# Designing a minibinder against a RelE/ParE family toxin

How do you cover a greasy patch that is ringed with charge? That is the problem posed by this type II toxin-antitoxin system RelE/ParE family toxin from the DPANN group. Its strands expose valines, leucines and a phenylalanine, surrounded by arginines, lysines and some acids. A binder has to bury the former while accommodating the latter.

The target sequence: MFQVVLGPAARRFLKKCETEIYGRMMEKIKQLCADPFPPDLKRVVGRKEKVFRVRVGDYRILYLVFYDKNELLIADIDKRSRAY

The starting design, a helical minibinder of 91 residues: GQQEEEDEEDLGDISMRELIRIMKAFAREMLEEELSELLSKEDRRRLYRIIDRLDELADREDIDSEEGVSEFWSLIREAMDIRSEARRRAQ

The predicted pose of the binder on its target:
């Protein structure tokens, strides 16, 4: 399906995170490679339709889809910063 | 904390300014850490230029225009190519 490119921020997160979190992120990334479009794709706004952000527990994954190159760039993995 | 924030789950509302900031960090980390010893002088020059262009895009009012979005993607594609080539040389 799509080939994964892990950006530096995503790689650093994966190197430091706990084993359980690592497994969940990698499983989600594998799912995105097979189907990069999230199930609740309600609003694809303008020319940004190739950029997505999905949730995995308390974390979110930001990724970019390069359809012409068949590549999925995992740009960032971050913990959700929420109101208390 | 109740679910009063739906914007965090709206994948189509990521701002171009937020994207630019993240991708600047991507390019800067290539320069300063992951690839710092692997990049050629020319590659470093290109990455600095990419960062500078991303800064300029972040200040433009027409960032969401077809031209602004197209330039953003071109810059990111170039950065990814530089990264892939440098990592391949290290293998």
């Amino acid at each position: 399906m799509f080939q994964v490119v892990l950006g530096p921020a995503a790689r650093r997160f994966l190197k430091k995170c706990e084993t359980e979190i690592y497994g969940r992120m990698m499983e989600k990334i594998k799912q995105l490679c097979a189907d990069p479009f999230p199930p609740d794709l309600k609003r694809v706004v303008g020319r940004k339709e190739k950029v997505f952000r999905v949730r995995v527990g308390d974390y979110r994954i930001l990724y970019l889809v390069f359809y012409d190159k068949n590549e999925l760039l995992i740009a960032d993995i971050d913990k959700r910063s929420r109101a208390y | 904390g109740q679910q009063e924030e739906e914007d965090e789950e709206d994948l189509g509302d990521i701002s171009m300014r937020e994207l630019i900031r993240i991708m600047k960090a991507f390019a800067r980390e290539m320069l300063e850490e992951e690839l710092s010893e692997l990049l050629s002088k020319e590659d470093r020059r290109r990455l600095y230029r990419i960062i500078d262009r991303l800064d300029e895009l972040a200040d433009r009012e027409d960032i969401d225009s077809e031209e602004g979005v197209s330039e953003f993607w071109s810059l990111i594609r170039e950065a990814m190519d530089i990264r892939s080539e440098a990592r391949r040389r290290a293998q």

All structures and binding effects here are computed rather than measured, and they may be mistaken. At the start, binder helices 2 and 4 lie against the target's strands. Each variant adds mutations to the running best and is compared with it.

1. Which direction does predicted affinity move with L19->T and M23->N? Sharply downward. Binder L19 rests against target V51, while M23 grazes target L64, L73 and A75. The variant has no reliable placement, plausibly because smaller, polar side chains cover this greasy surface poorly. The starting design stays.

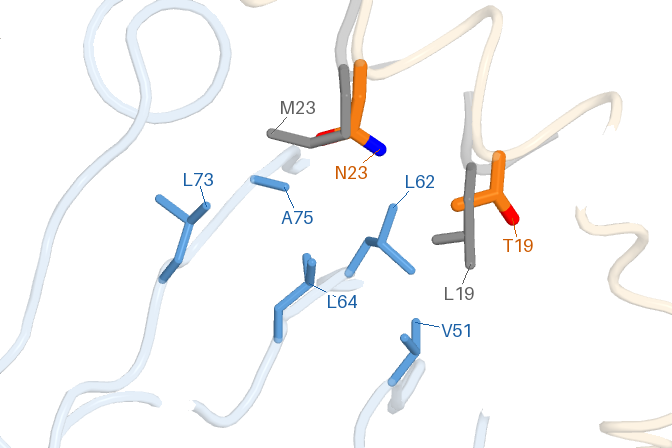
L19->T and M23->N overlaid on the earlier pose near target V51, L62, L64, L73 and A75, with old side chains gray, new ones orange and target residues blue. Here and below, any dashes link polar atoms that lie close in one sampled model; some don't hold up in repeat predictions, and the text doesn't count them.

2. Do S15->M and R77->E do anything to modelled binding? Yes, they strengthen it greatly. Binder S15 has no lasting contact, whereas methionine reaches target V44. R77 lies against target K69, while glutamate leans on target F66. The binder shifts, bringing its L19 onto target V45 and its E18 near target D76 and D78. Added hydrophobic contact and one less positive charge beside a lysine could both help. This becomes the running best.

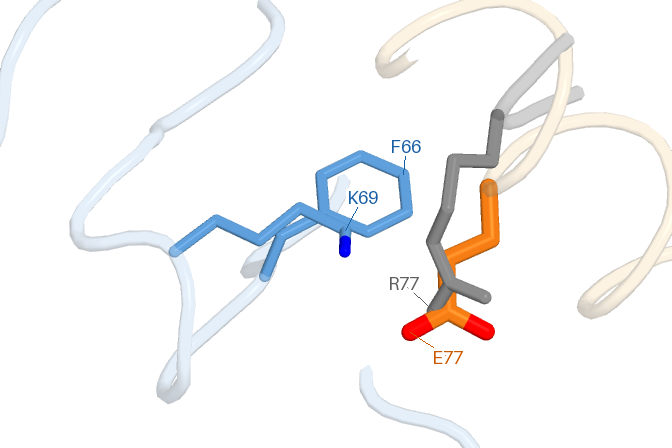
R77->E with target F66 and K69.

3. With E29->I and R83->I, is the predicted binder stronger or weaker? Much weaker. Isoleucine at binder position 29 still touches target P8 but cannot keep the salt bridge to target R11. At 83, the contact with target V5 disappears. The binder moves and its L19 leaves target V45, so the cost may extend beyond the mutated sites.

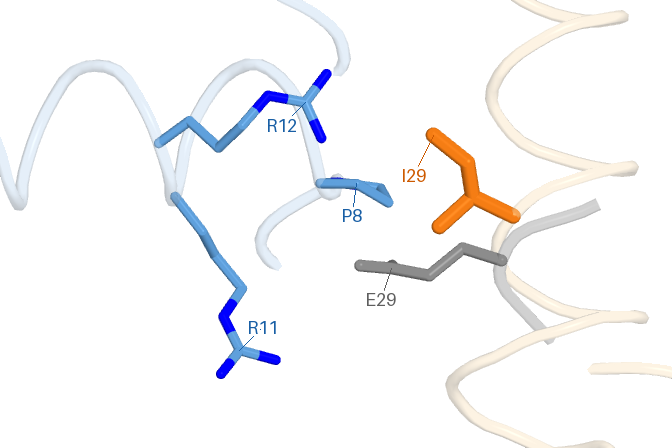
E29->I with target P8, R11 and R12.

4. Where does computed affinity go with E8->M and R83->E? Far down, and no dependable binding arrangement emerges. Binder E8 has no persistent target contact to lose, while R83 sits against target V5. Suspicion falls on the charge reversal at 83, though the pair cannot be separated.

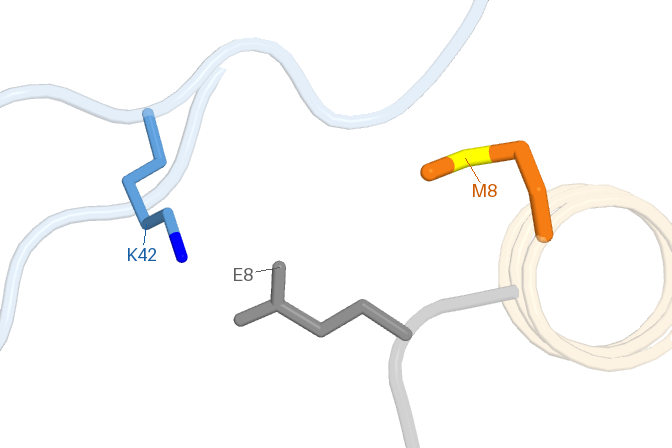
E8->M overlaid on the earlier pose, with target K42.

5. Do L19->E and F72->I affect predicted binding at all? Yes, they weaken it severely, leaving the binder's placement uncertain. Binder L19 nestles among target V45, V51 and L62, and F72 only brushes target L64. Burying a carboxylate among those hydrocarbons would be costly, which makes position 19 the likelier cause.

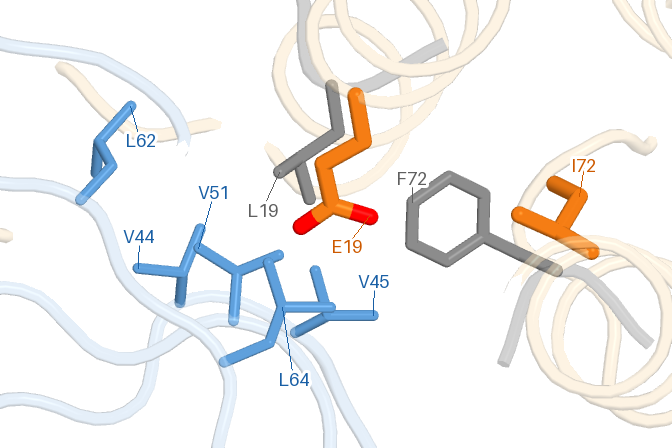
L19->E and F72->I with target V44, V45, V51, L62 and L64.

6. Would E77->S and D81->N give a stronger or weaker binder? Neither; the prediction is comparable. Serine at binder position 77 only skims target F66, and asparagine at 81 replaces the salt bridge to target K69 with a hydrogen bond. Neither negative charge seems essential, so any benefit from R77->E may have come from removing arginine. The running best keeps E77 and D81.

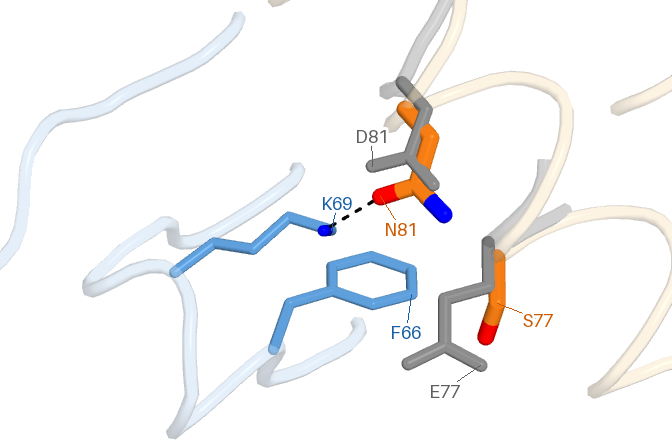
E77->S and D81->N with target F66 and K69.

7. Which way do E4->F and V69->N push expected affinity? Steeply downward. Binder position 4 gains a contact with target Y84. However, binder V69 leans on the target loop at V45, G46 and E49, and asparagine instead hydrogen-bonds to target R47. The binder shifts, and its M16 and L19 both leave target V45. The new contacts apparently cannot repay that loss.

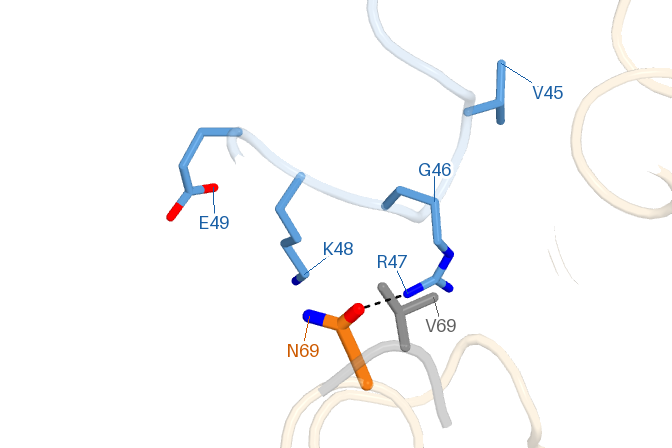
V69->N with the target loop from V45 to E49.

8. Do E8->R and I22->L change modelled binding? Yes, they weaken it greatly. Binder position 8 stays clear of the target, and leucine at 22 touches target A75 and D76 just as isoleucine does. Yet the binder shifts, pulling its M16, L19 and V69 off target V45. The contacts at the mutated sites do not explain why.

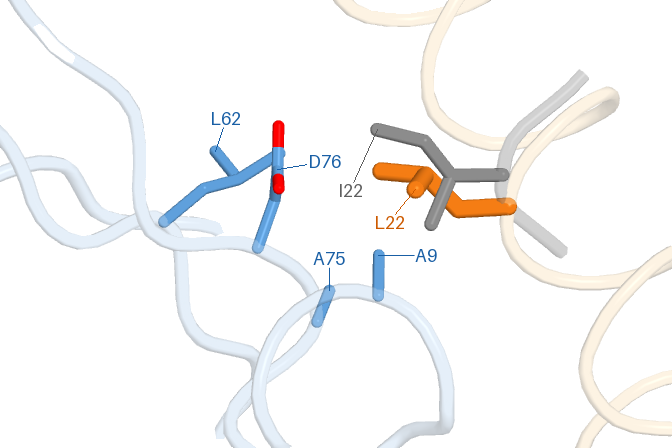
I22->L with target A9, L62, A75 and D76.

9. Stronger or weaker with E29->W and D81->A? Far weaker, by prediction. Tryptophan at binder position 29 lies against target P8 and R11 but forfeits the salt bridge, and alanine at 81 hardly reaches target K69. The binder moves, and its L19 again leaves target V45. Both variants with a hydrophobic residue at 29 fare badly, hinting that charge matters there.

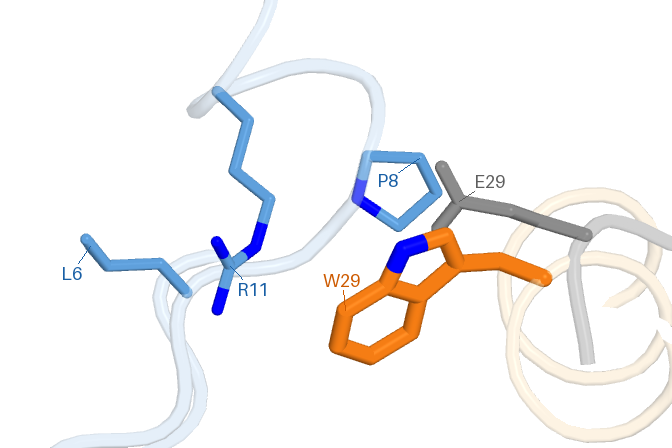
E29->W with target L6, P8 and R11.

10. In which direction do E18->R and I63->V take predicted affinity? Upward. Binder E18 pairs with target R60 but sits near the like charges of target D76 and D78. Arginine reverses this, bridging to both aspartates while sitting near R60. Binder E6, E9 and D10 also gain salt bridges to target R55, R60 and K42, respectively. Position 63 stays out of contact, so the charge swap is the probable driver. Both mutations join the running best.

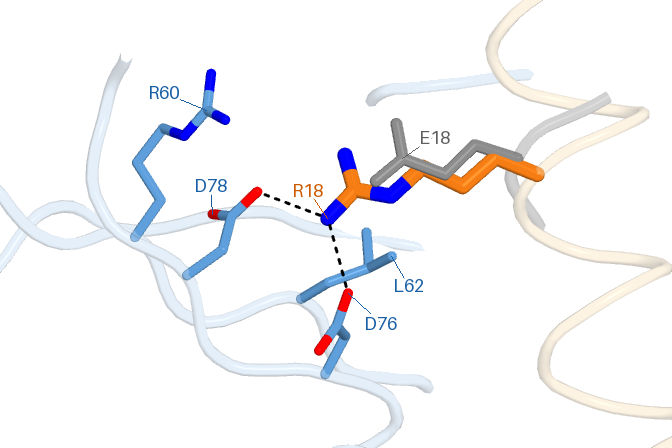
E18->R with target R60, L62, D76 and D78.

11. Do E5->L and L19->F make any difference to computed binding? Yes, they weaken it. Leucine at binder position 5 gives up a salt bridge to target R82. Phenylalanine at 19 keeps target V51 and L62 and reaches V44, L64 and A75, but both it and binder M15 lose target V45. The ring may be too bulky for a spot that fits leucine.

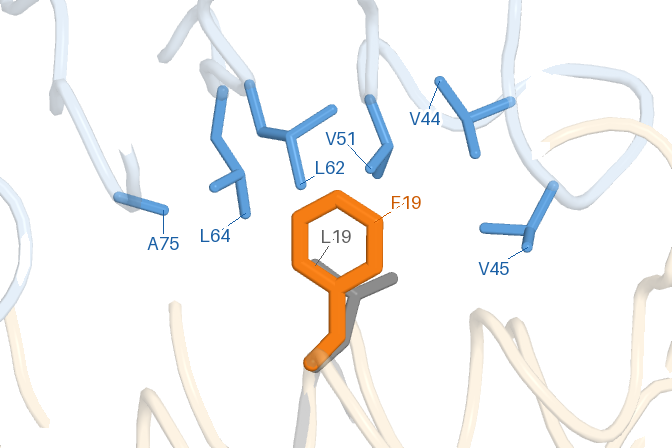
L19->F with target V44, V45, V51, L62, L64 and A75.

12. With E6->D and F72->L, is the modelled binder stronger or weaker? Much weaker. Binder E6 bridges to target R55 and R80, while the shorter aspartate pairs with target R60 instead. Binder E9 and D10 lose their bridges to target R60 and K42, suggesting that reach matters in this network. Position 72 also loses its faint contact with target L64 and may share the blame.

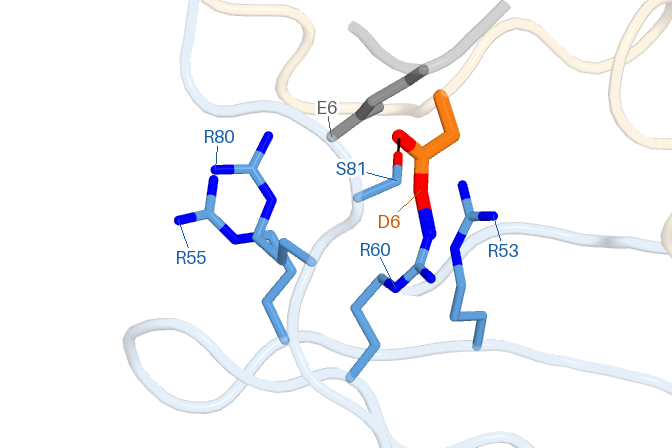
E6->D with target R53, R55, R60, R80 and S81.

13. Which way does expected affinity move with M80->L and R83->K? A long way down. Binder M80 spreads across target V5, F66, E71 and L73; leucine keeps only F66 of these and picks up target K69. Lysine at 83 scarcely meets target V5, and several helix 1 salt bridges vanish. These conservative swaps seem to leave the area around target V5 poorly covered.

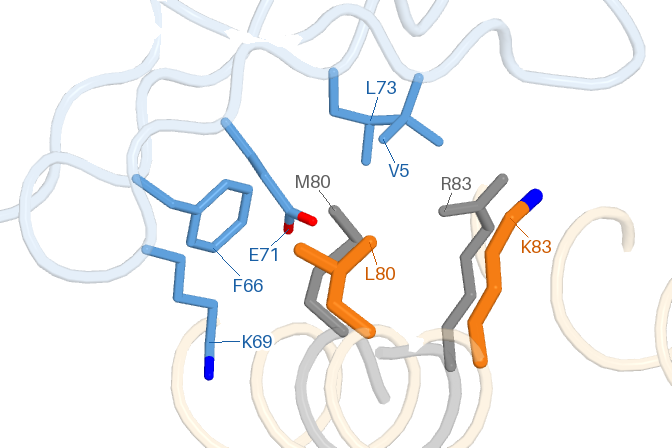
M80->L and R83->K with target V5, F66, K69, E71 and L73.

14. Do V69->A and D81->S alter predicted binding? Yes, they weaken it sharply. Alanine at binder position 69 trades target V45, G46 and E49 for R47, and binder M15 and M16 lose target V45. Serine at 81 hydrogen-bonds to target K69, as the tolerated asparagine does, so losing the valine looks the more damaging.

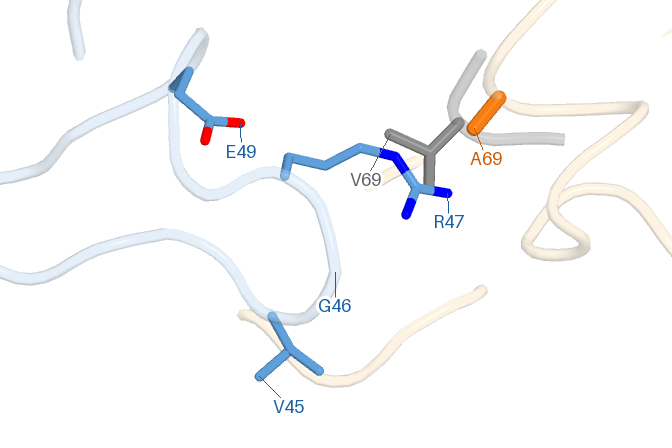
V69->A with target V45, G46, R47 and E49.

15. Would you expect a stronger or weaker binder from E5->M and F26->Y? Neither; it is predicted to be much the same. Methionine at binder position 5 lets go of target R82, while tyrosine at 26 keeps phenylalanine's contacts with target V5, P8 and L73. The bridge to R82 looks dispensable, which points to L19->F in variant 11. The running best is unchanged.

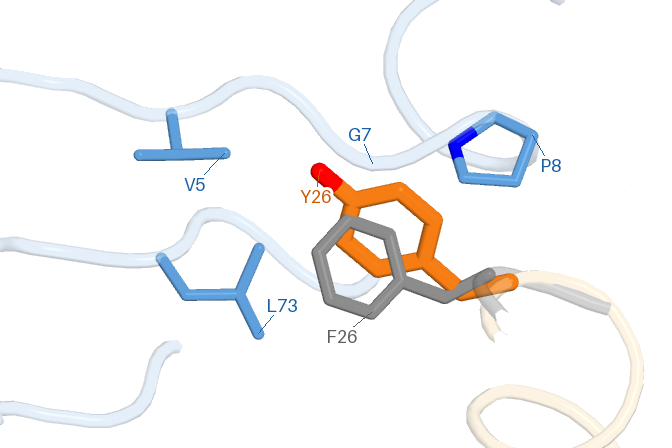
F26->Y with target V5, G7, P8 and L73.

16. Where do Q2->A and S70->N send computed affinity? Far downward. Binder position 2 loses a backbone hydrogen bond with target R80, and position 70 its light contact with target E49. Elsewhere, binder E6 parts from target R55, and binder L19 from target V45. The local losses look too small to explain the drop.

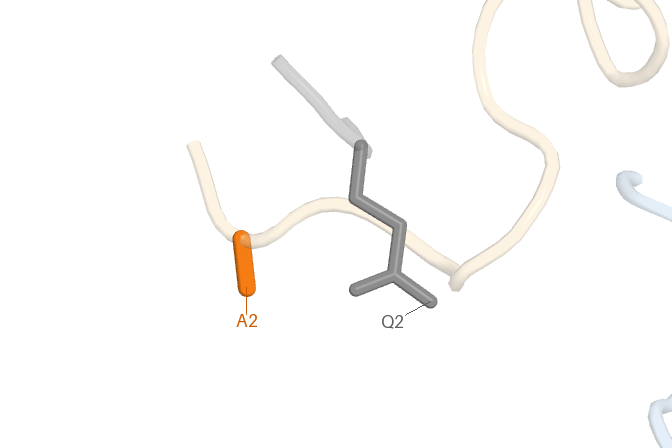
Q2->A, with the old binder overlaid on the new pose and no target residue near enough to draw.

17. Do E5->A and E29->D do anything to predicted binding? Not really; the pair is neutral. Alanine at binder position 5 gives up the bridge to target R82, while aspartate at 29 keeps both the contact with target P8 and the bridge to target R11. Charge appears to matter more than length at 29. Neither mutation is carried forward.

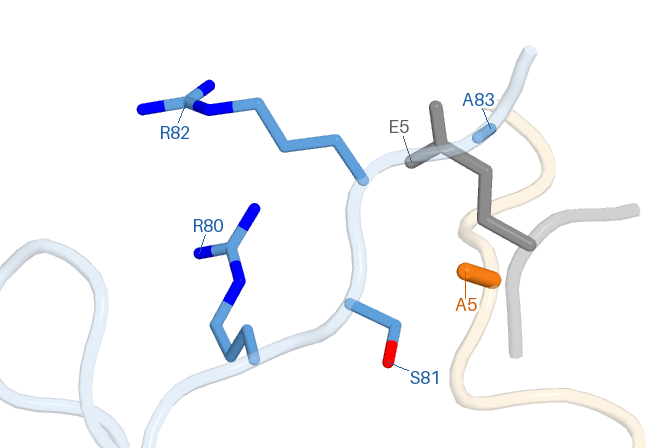
E5->A with target R80, S81, R82 and A83.

The overall best is variant 10, which carries S15->M, E18->R, I63->V and R77->E. It is predicted to bind far better than the starting design, and its modelled interface is a confident one.

Its sequence: GQQEEEDEEDLGDIMMRRLIRIMKAFAREMLEEELSELLSKEDRRRLYRIIDRLDELADREDVDSEEGVSEFWSLIEEAMDIRSEARRRAQ

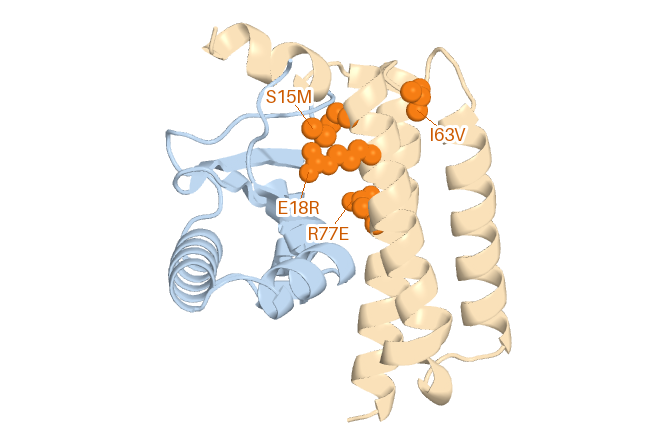
The final complex, with the target pale blue, the binder pale orange and side chains that differ from the start as orange spheres.

What does this target want from a binder? Since the mutations come in pairs, preferences at single positions are inferences. The predictions favor a closely fitted hydrophobic center. Binder M15, M16, L19 and V69 gather around target V45, and losing contact there recurs among the poorer variants. Binder I22, M23, W73 and M80 cover the strands, with phenylalanine or tyrosine at 26 against target V5, P8 and L73.

Around the rim, the predictions favor matched charges: arginine at binder position 18 for target D76 and D78, either acid at 29 for target R11, and binder E6, E9 and D10 for the target's basic cluster. Binder position 5 is forgiving, and small polar residues can stand in at 77 and 81.

They disfavor polar or bulky residues at binder position 19, hydrophobic ones at 29, a shorter acid at 6, and replacing binder V69, M80 or R83. Caution also applies to binder E8 and F72, which make little or no target contact, yet every variant that changes either is predicted to bind far worse.